Researcher: The target is the protein with UniProt accession B9LUV3: MVSLGLVVARFNDSVTEPMAEAAREAATDRDAVIVDEVSVPGAYDSPLAADRLARRDDVDAVAVVGAIVTGDTDHDHVIASATADKLTQVSLDRDTPVTFGVSGPGMSGAEARERIDKGADAAEAAIDLADELD

The starting antibody Fv, numbered sequentially along each chain, is: VH: QVQLVQSGAEVKKPGASVKVSCKGSGYTFTKYWMHWVRQAPGQRLEWIGQIYPGESNTVYNQKFKGRVTLTVDISASTAYMELSSLRSEDTAVYYCARGKWTYVTGDYMDVWGQGTLVTVSS VL: DVVMTQSPLSLPVTPGEPASISCRSSQSLLWSQGKTYLNWYLQKPGQSPQLLIYGISNTFSGVPDRFSGSGSGTDFTLKISRVEAEDVGVYYCMQATHYPYTFGQGTKVEIK

Structure prediction before any mutation:
Amino acid sequence: MVSLGLVVARFNDSVTEPMAEAAREAATDRDAVIVDEVSVPGAYDSPLAADRLARRDDVDAVAVVGAIVTGDTDHDHVIASATADKLTQVSLDRDTPVTFGVSGPGMSGAEARERIDKGADAAEAAIDLADELD
Amino acid sequence: QVQLVQSGAEVKKPGASVKVSCKGSGYTFTKYWMHWVRQAPGQRLEWIGQIYPGESNTVYNQKFKGRVTLTVDISASTAYMELSSLRSEDTAVYYCARGKWTYVTGDYMDVWGQGTLVTVSS
Amino acid sequence: DVVMTQSPLSLPVTPGEPASISCRSSQSLLWSQGKTYLNWYLQKPGQSPQLLIYGISNTFSGVPDRFSGSGSGTDFTLKISRVEAEDVGVYYCMQATHYPYTFGQGTKVEIK
Repeated sequence: MVSLGLVVARFNDSVTEPMAEAAREAATDRDAVIVDEVSVPGAYDSPLAADRLARRDDVDAVAVVGAIVTGDTDHDHVIASATADKLTQVSLDRDTPVTFGVSGPGMSGAEARERIDKGADAAEAAIDLADELD
Repeated sequence: QVQLVQSGAEVKKPGASVKVSCKGSGYTFTKYWMHWVRQAPGQRLEWIGQIYPGESNTVYNQKFKGRVTLTVDISASTAYMELSSLRSEDTAVYYCARGKWTYVTGDYMDVWGQGTLVTVSS
Repeated sequence: DVVMTQSPLSLPVTPGEPASISCRSSQSLLWSQGKTYLNWYLQKPGQSPQLLIYGISNTFSGVPDRFSGSGSGTDFTLKISRVEAEDVGVYYCMQATHYPYTFGQGTKVEIK
């Protein structure tokens, strides 16, 4: 039974809250337990929260769900890349799977639906990695 | 008690525009979708679109895109639907409805306004 | 657009008897991870629509347990185990799996 930490960004909660719900359901469907959930203002704030969760002896993996607003720019892509890089660093430093379910800027209806599923995908990937690398 | 109260009936000529308001009370306005749905006389319900207040996140039925604009005034807890270039077939009762999307159950409209009759005639 | 087709369109019933309304979609309403987003609404005479069932089979708060929903894929059913006089009105299914959201034609339930 895999024990997960979940990090949820609050920014763009019309997307991130459904993503978190999808992650929680995926964990339940896999008989995994979310032992703690940390809310952060935005996806860029998630590496510290993920590090704190990954340090815990009762956490086998961490899933991060968040949205990155790209108002218009390469700046948002740089922020997204930096966040992913730091989450990967947390994963390596803590020897603990850390997955990142992210949604991008501005959305059509179809894009919104696809991005919500990324919350489930992040949780499932975290569980799969914890199982396979144990 | 959650309520949605809509503006009163309108009579318009073809080519004009109409703006229907929907004031929400008894809940956190920025945490729910607001849907707009219409019903022409004797016809089925027809979904127009939805808006999430505060994020300006909108989804339109493509049938109406270009003629419909959904907006909100957060400080007044009021949603607006504006429909332009009116035709006689736009004669309908227009409803606002509050919705909460969940991953398990999808989008559903749990509280509806009383409806606003818009009549388009020469 | 997904077309929702209800049957029957008119359903006269005797109080105390069961009633069943069929709703069929022109394409599968199955979403990722096994989710299907189908709702049922009742519009009583002179009123706004009201939610009965969401997510195929979840009964909304305050809706009597004589109402139940079932189905999968393209075929869905609303059942009323024992019809009461207050159940008269037009019943609509609505799919929310695919944008734009679409409603069925309605099934008018009336007491005969």

Modeller: All structures and binding outcomes here are predicted rather than measured.

Researcher: Should I prioritize VL W31A when choosing which binders to make?

Modeller: No, predicted binding falls sharply. In the starting design, our baseline, VL W31 in CDR-L1 rests against target R113. With alanine there is no reliable bound structure, so I can only infer that a methyl group cannot replace the ring's broad surface.

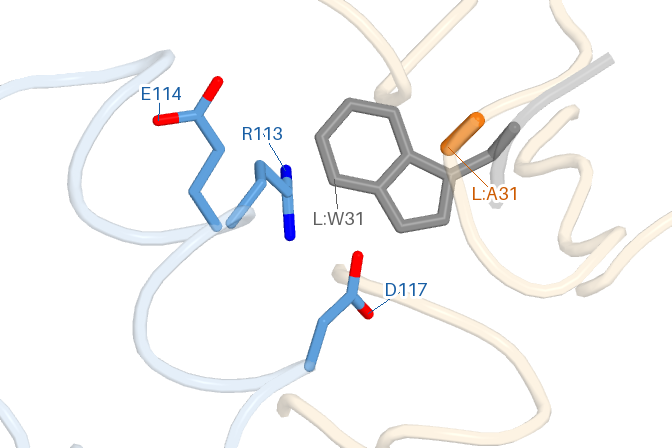
VL W31A is shown with target R113, E114 and D117, with the old side chain gray, the new one orange and target residues blue. Here and below, any dashes link polar atoms that lie close in one sampled model; some don't hold up in repeat predictions, and the text doesn't count them.

Researcher: Would you expect VH K31H to bind less well than the baseline?

Modeller: Yes, far weaker binding is expected. VH K31 in CDR-H1 forms a salt bridge with target D13. Histidine is shorter and mostly neutral, so it probably cannot keep that pairing, though the variant's placement is too uncertain to tell.

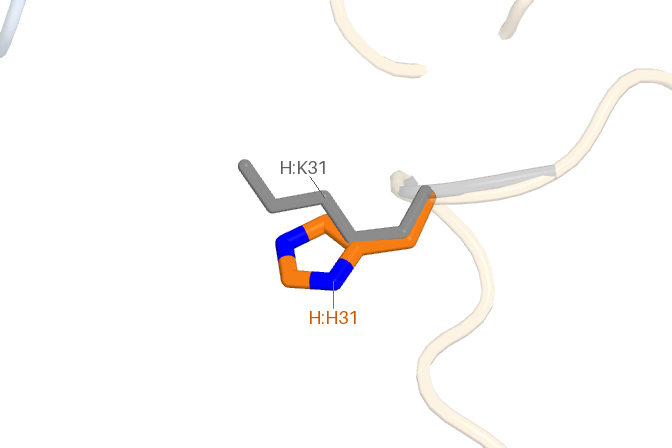
VH K31H is shown with the earlier binder superimposed on the new pose.

Researcher: Does VH Y52W + VH E55Q cost us anything in binding?

Modeller: Yes, a large loss is predicted. In CDR-H2, VH Y52 lies against target S14. VH E55 contacts target N12 and hydrogen-bonds to S14 and the backbone of D13 and S14. Glutamine would remove a negative charge near target D13, yet the variant has no dependable binding geometry. Either swap, or both, could be responsible.

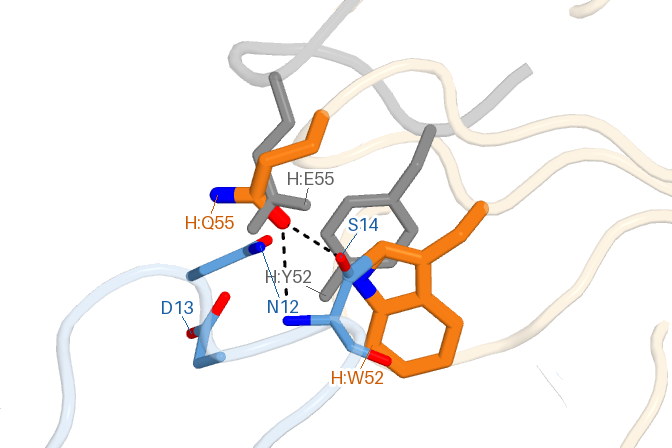
VH Y52W + VH E55Q is shown with target N12, D13 and S14.

Researcher: Where does VL S32L stand relative to the baseline?

Modeller: Far behind in predicted binding. VL S32 in CDR-L1 hydrogen-bonds to target D117. Leucine has no hydroxyl and would put greasy bulk beside a carboxylate, which may be why no convincing complex emerges. The starting design remains the baseline.

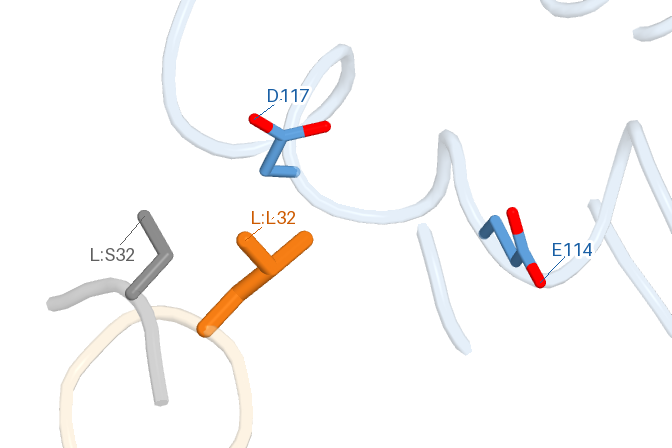
VL S32L is shown with target E114 and D117.

Researcher: Predict the direction in which VH V104R shifts affinity.

Modeller: Upward; predicted affinity rises, and this variant becomes the baseline. VH V104 in CDR-H3 only grazes target E21 and E25. Arginine makes a hydrogen bond to E21 through its own backbone, and elsewhere VH V59 gains contact with target A110. Positive charge plausibly suits this acidic helix, although the arginine shows no salt bridge.

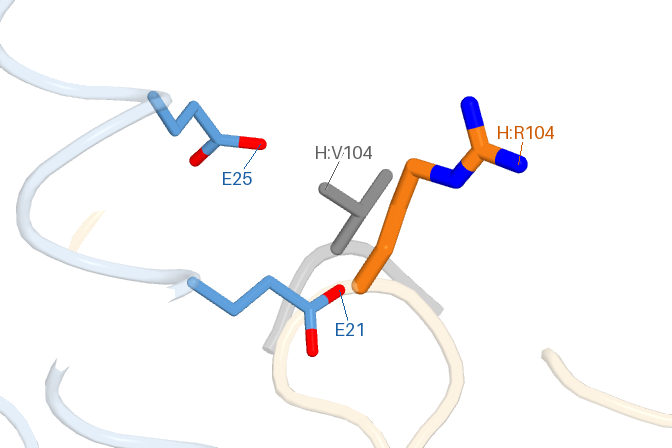
VH V104R is shown with target E21 and E25.

Researcher: Should VL Q33E be a priority to make?

Modeller: No, predicted binding falls. VL Q33 in CDR-L1 just reaches target E124, whereas glutamate sits near the like charges of target D117, D121 and E124. Packing also shifts at VL W31 and VH V59, but repulsion is the simplest reading.

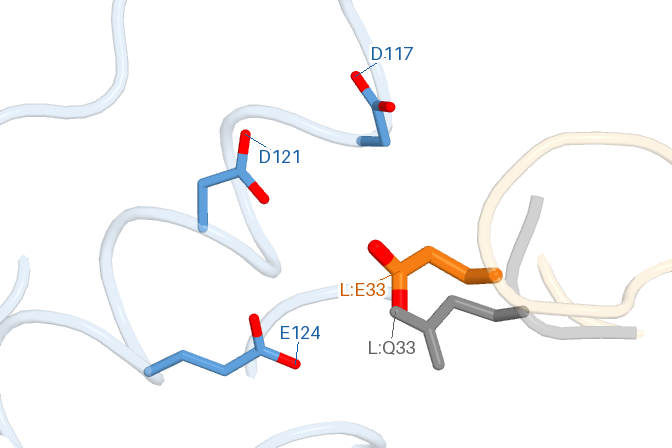
VL Q33E is shown with target D117, D121 and E124.

Researcher: Would you anticipate weaker binding from VL W31Y?

Modeller: No, comparable binding is anticipated, and the baseline stays. VL W31 now leans on target E114, while tyrosine only skims target residues R113 through D117. The hydrogen bonds from VH Y52 to target D13 and VL S32 to target D117 disappear, so the contacts do not explain the tie. Taken with the alanine variant, it suggests that either aromatic ring can serve here.

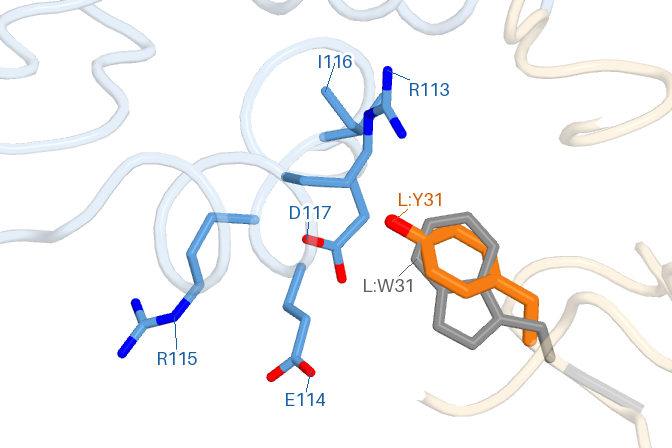
VL W31Y is shown with target R113, E114, R115, I116 and D117.

Researcher: Is there any binding cost to VL Q33R?

Modeller: No, it gains predicted binding and becomes the baseline. Where glutamine hardly meets target E124, arginine forms salt bridges with target D121 and E124 and lies against D117 and A120. VH V59 also picks up target G109. Since glutamate has the opposite effect, charge complementarity is the likely reason.

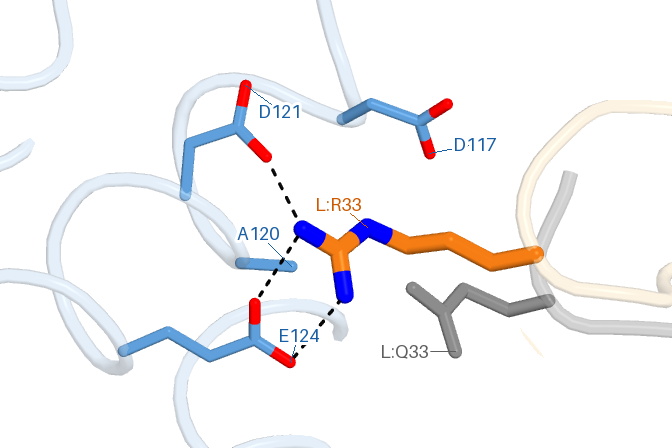
VL Q33R is shown with target D117, A120, D121 and E124.

Researcher: How does VH V59S compare with the baseline?

Modeller: Probably behind it in predicted binding, so valine stays. VH V59 in CDR-H2 sits against target G109, while serine makes no lasting contact. Other contacts come and go, including the loss of VH W101 against target I116. Valine's nonpolar branches may cover the exposed glycine surface better.

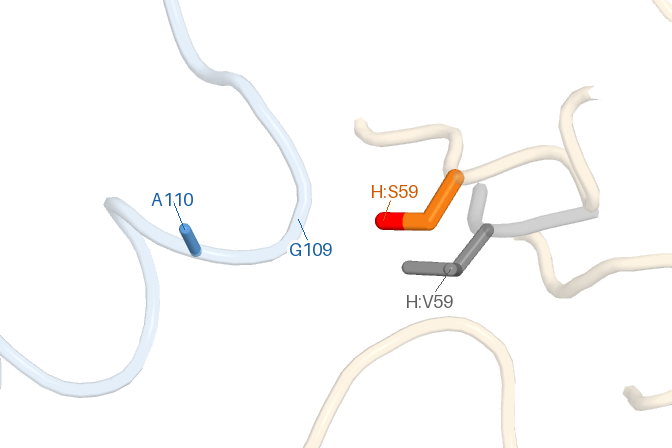
VH V59S is shown with target G109 and A110.

Researcher: Which way does VL A96R move affinity?

Modeller: Downward; affinity is predicted to drop. VL A96 in CDR-L3 has no consistent target contact in this baseline. Arginine makes a backbone hydrogen bond to target R113 but also brings positive charge beside it. That repulsion may outweigh the bond, and VH W101 loses its packing against the same target residue.

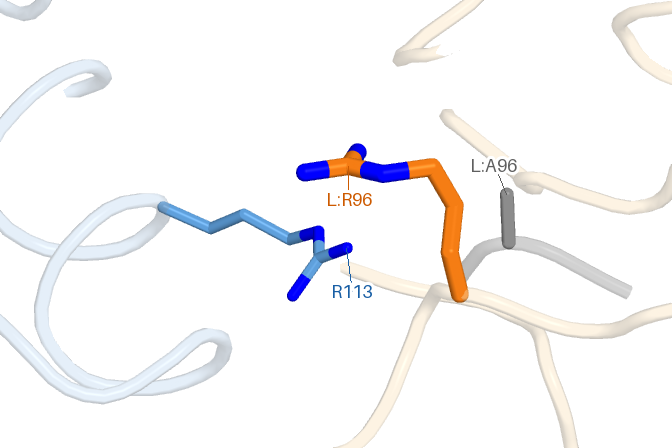
VL A96R is shown with target R113.

Researcher: Should I prioritize VL A96F?

Modeller: There is no particular reason to; predicted binding is about the same, and the baseline stays. Phenylalanine brushes target R113, adding little direct contact over alanine. Elsewhere, VH K100 gains a salt bridge with target E17 while VH Y103 loses its hydrogen bond to target D117, among shifts that may cancel out.

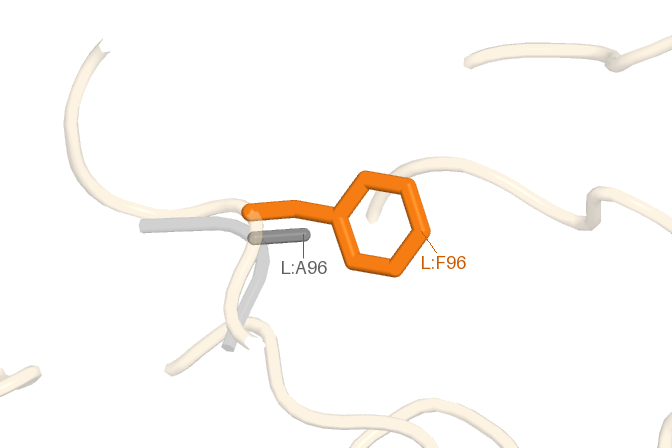
VL A96F is shown in close-up.

Researcher: Would you expect VL A96H to bind less well than the baseline?

Modeller: No, better binding is expected, and it becomes the baseline. Histidine lightly touches target R113, where alanine has no steady partner. VH Y103 trades its hydrogen bond to target D117 for packing, and VL R33 no longer lies against that aspartate. These contacts do not clearly explain the gain.

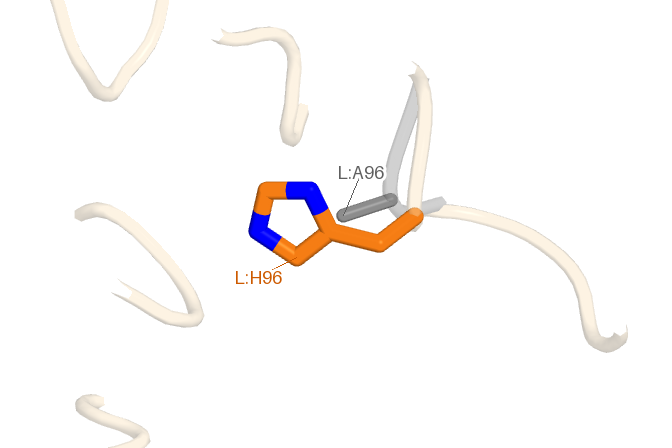
VL A96H is shown in close-up.

Researcher: Does VH V59H cost us any binding?

Modeller: Yes, predicted binding weakens, so valine stays. Both residues sit against target G109 and A110, and histidine adds hydrogen bonds to their backbone. Among other shifts, however, VH Y52 loses its hydrogen bond to target D13, and VL Y99 comes off target A110. The larger ring may gain its local bonds at its neighbours' expense.

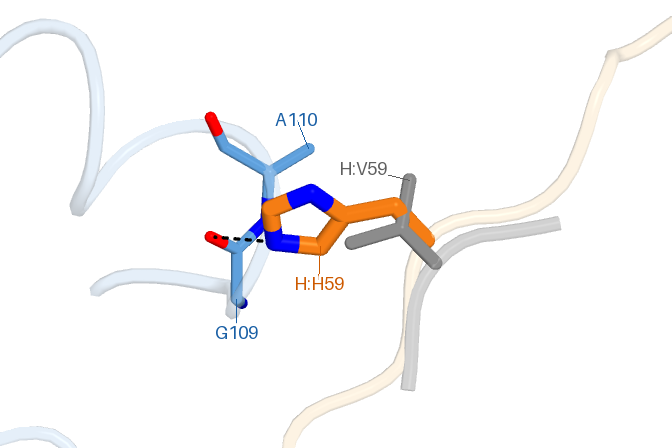
VH V59H is shown with target G109 and A110.

Researcher: Where does VL Y99D stand against the baseline?

Modeller: Behind it in predicted binding. VL Y99 in CDR-L3 covers target A110 and R113 and hydrogen-bonds to R113. Aspartate instead contacts target G109 and bonds to its backbone, with no salt bridge to R113. VH V59 also loses target G109 and A110. New hydrogen bonds from VH Q50 and VH N57 apparently cannot repay the lost packing.

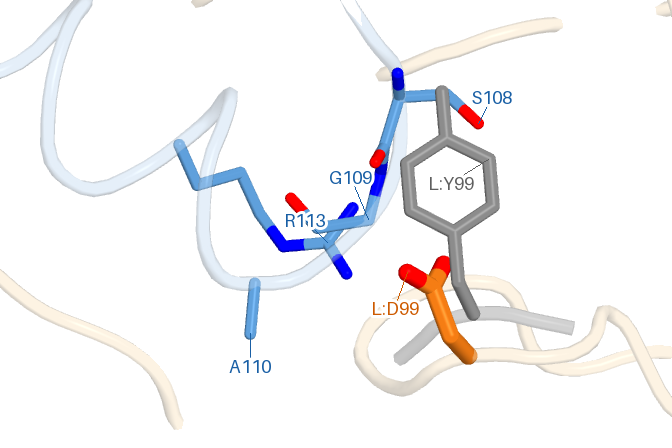
VL Y99D is shown with target S108, G109, A110 and R113.

Researcher: Which design comes out best overall?

Modeller: The one carrying VH V104R + VL Q33R + VL A96H. It has a confidently modelled interface and is predicted to bind far better than the start. Its sequence is: VH: QVQLVQSGAEVKKPGASVKVSCKGSGYTFTKYWMHWVRQAPGQRLEWIGQIYPGESNTVYNQKFKGRVTLTVDISASTAYMELSSLRSEDTAVYYCARGKWTYRTGDYMDVWGQGTLVTVSS VL: DVVMTQSPLSLPVTPGEPASISCRSSQSLLWSRGKTYLNWYLQKPGQSPQLLIYGISNTFSGVPDRFSGSGSGTDFTLKISRVEAEDVGVYYCMQHTHYPYTFGQGTKVEIK

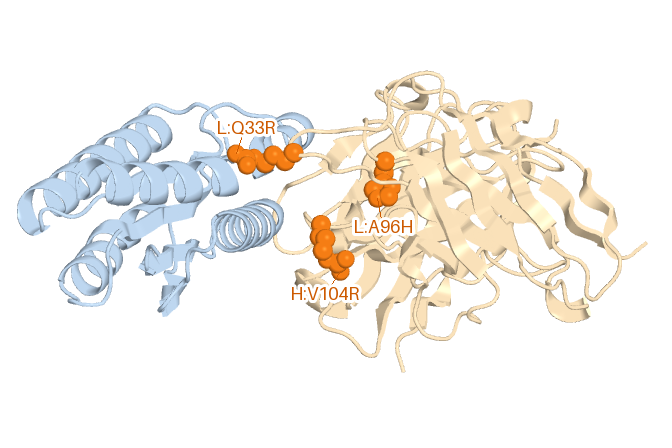
The final complex is shown with the target pale blue, the binder pale orange and side chains that differ from the start as orange spheres.

Researcher: What does this target want from a binder?

Modeller: The predictions favor positive side chains facing its acidic helices: VH K31 at target D13, VH R104 near target E21, VL K35 at target E25, and VL R33 at target D121 and E124.

Around target R113 and E114, they favor uncharged rings: tryptophan or tyrosine at VL 31, tyrosine at VL 99, and histidine at VL 96, where phenylalanine brings no gain. VH W101 and VH Y103 span the helices bearing target P18, E21 and I116, though no variant tests them.

They also favor a small hydrogen-bond donor at VL 32, compact valine at VH 59, and keeping the VH Y52 and VH E55 pair beside target S14. They argue against acid at VL 33, arginine at VL 96, removing the rings at VL 31 or VL 99, and adding hydrogen bonds at the price of existing packing.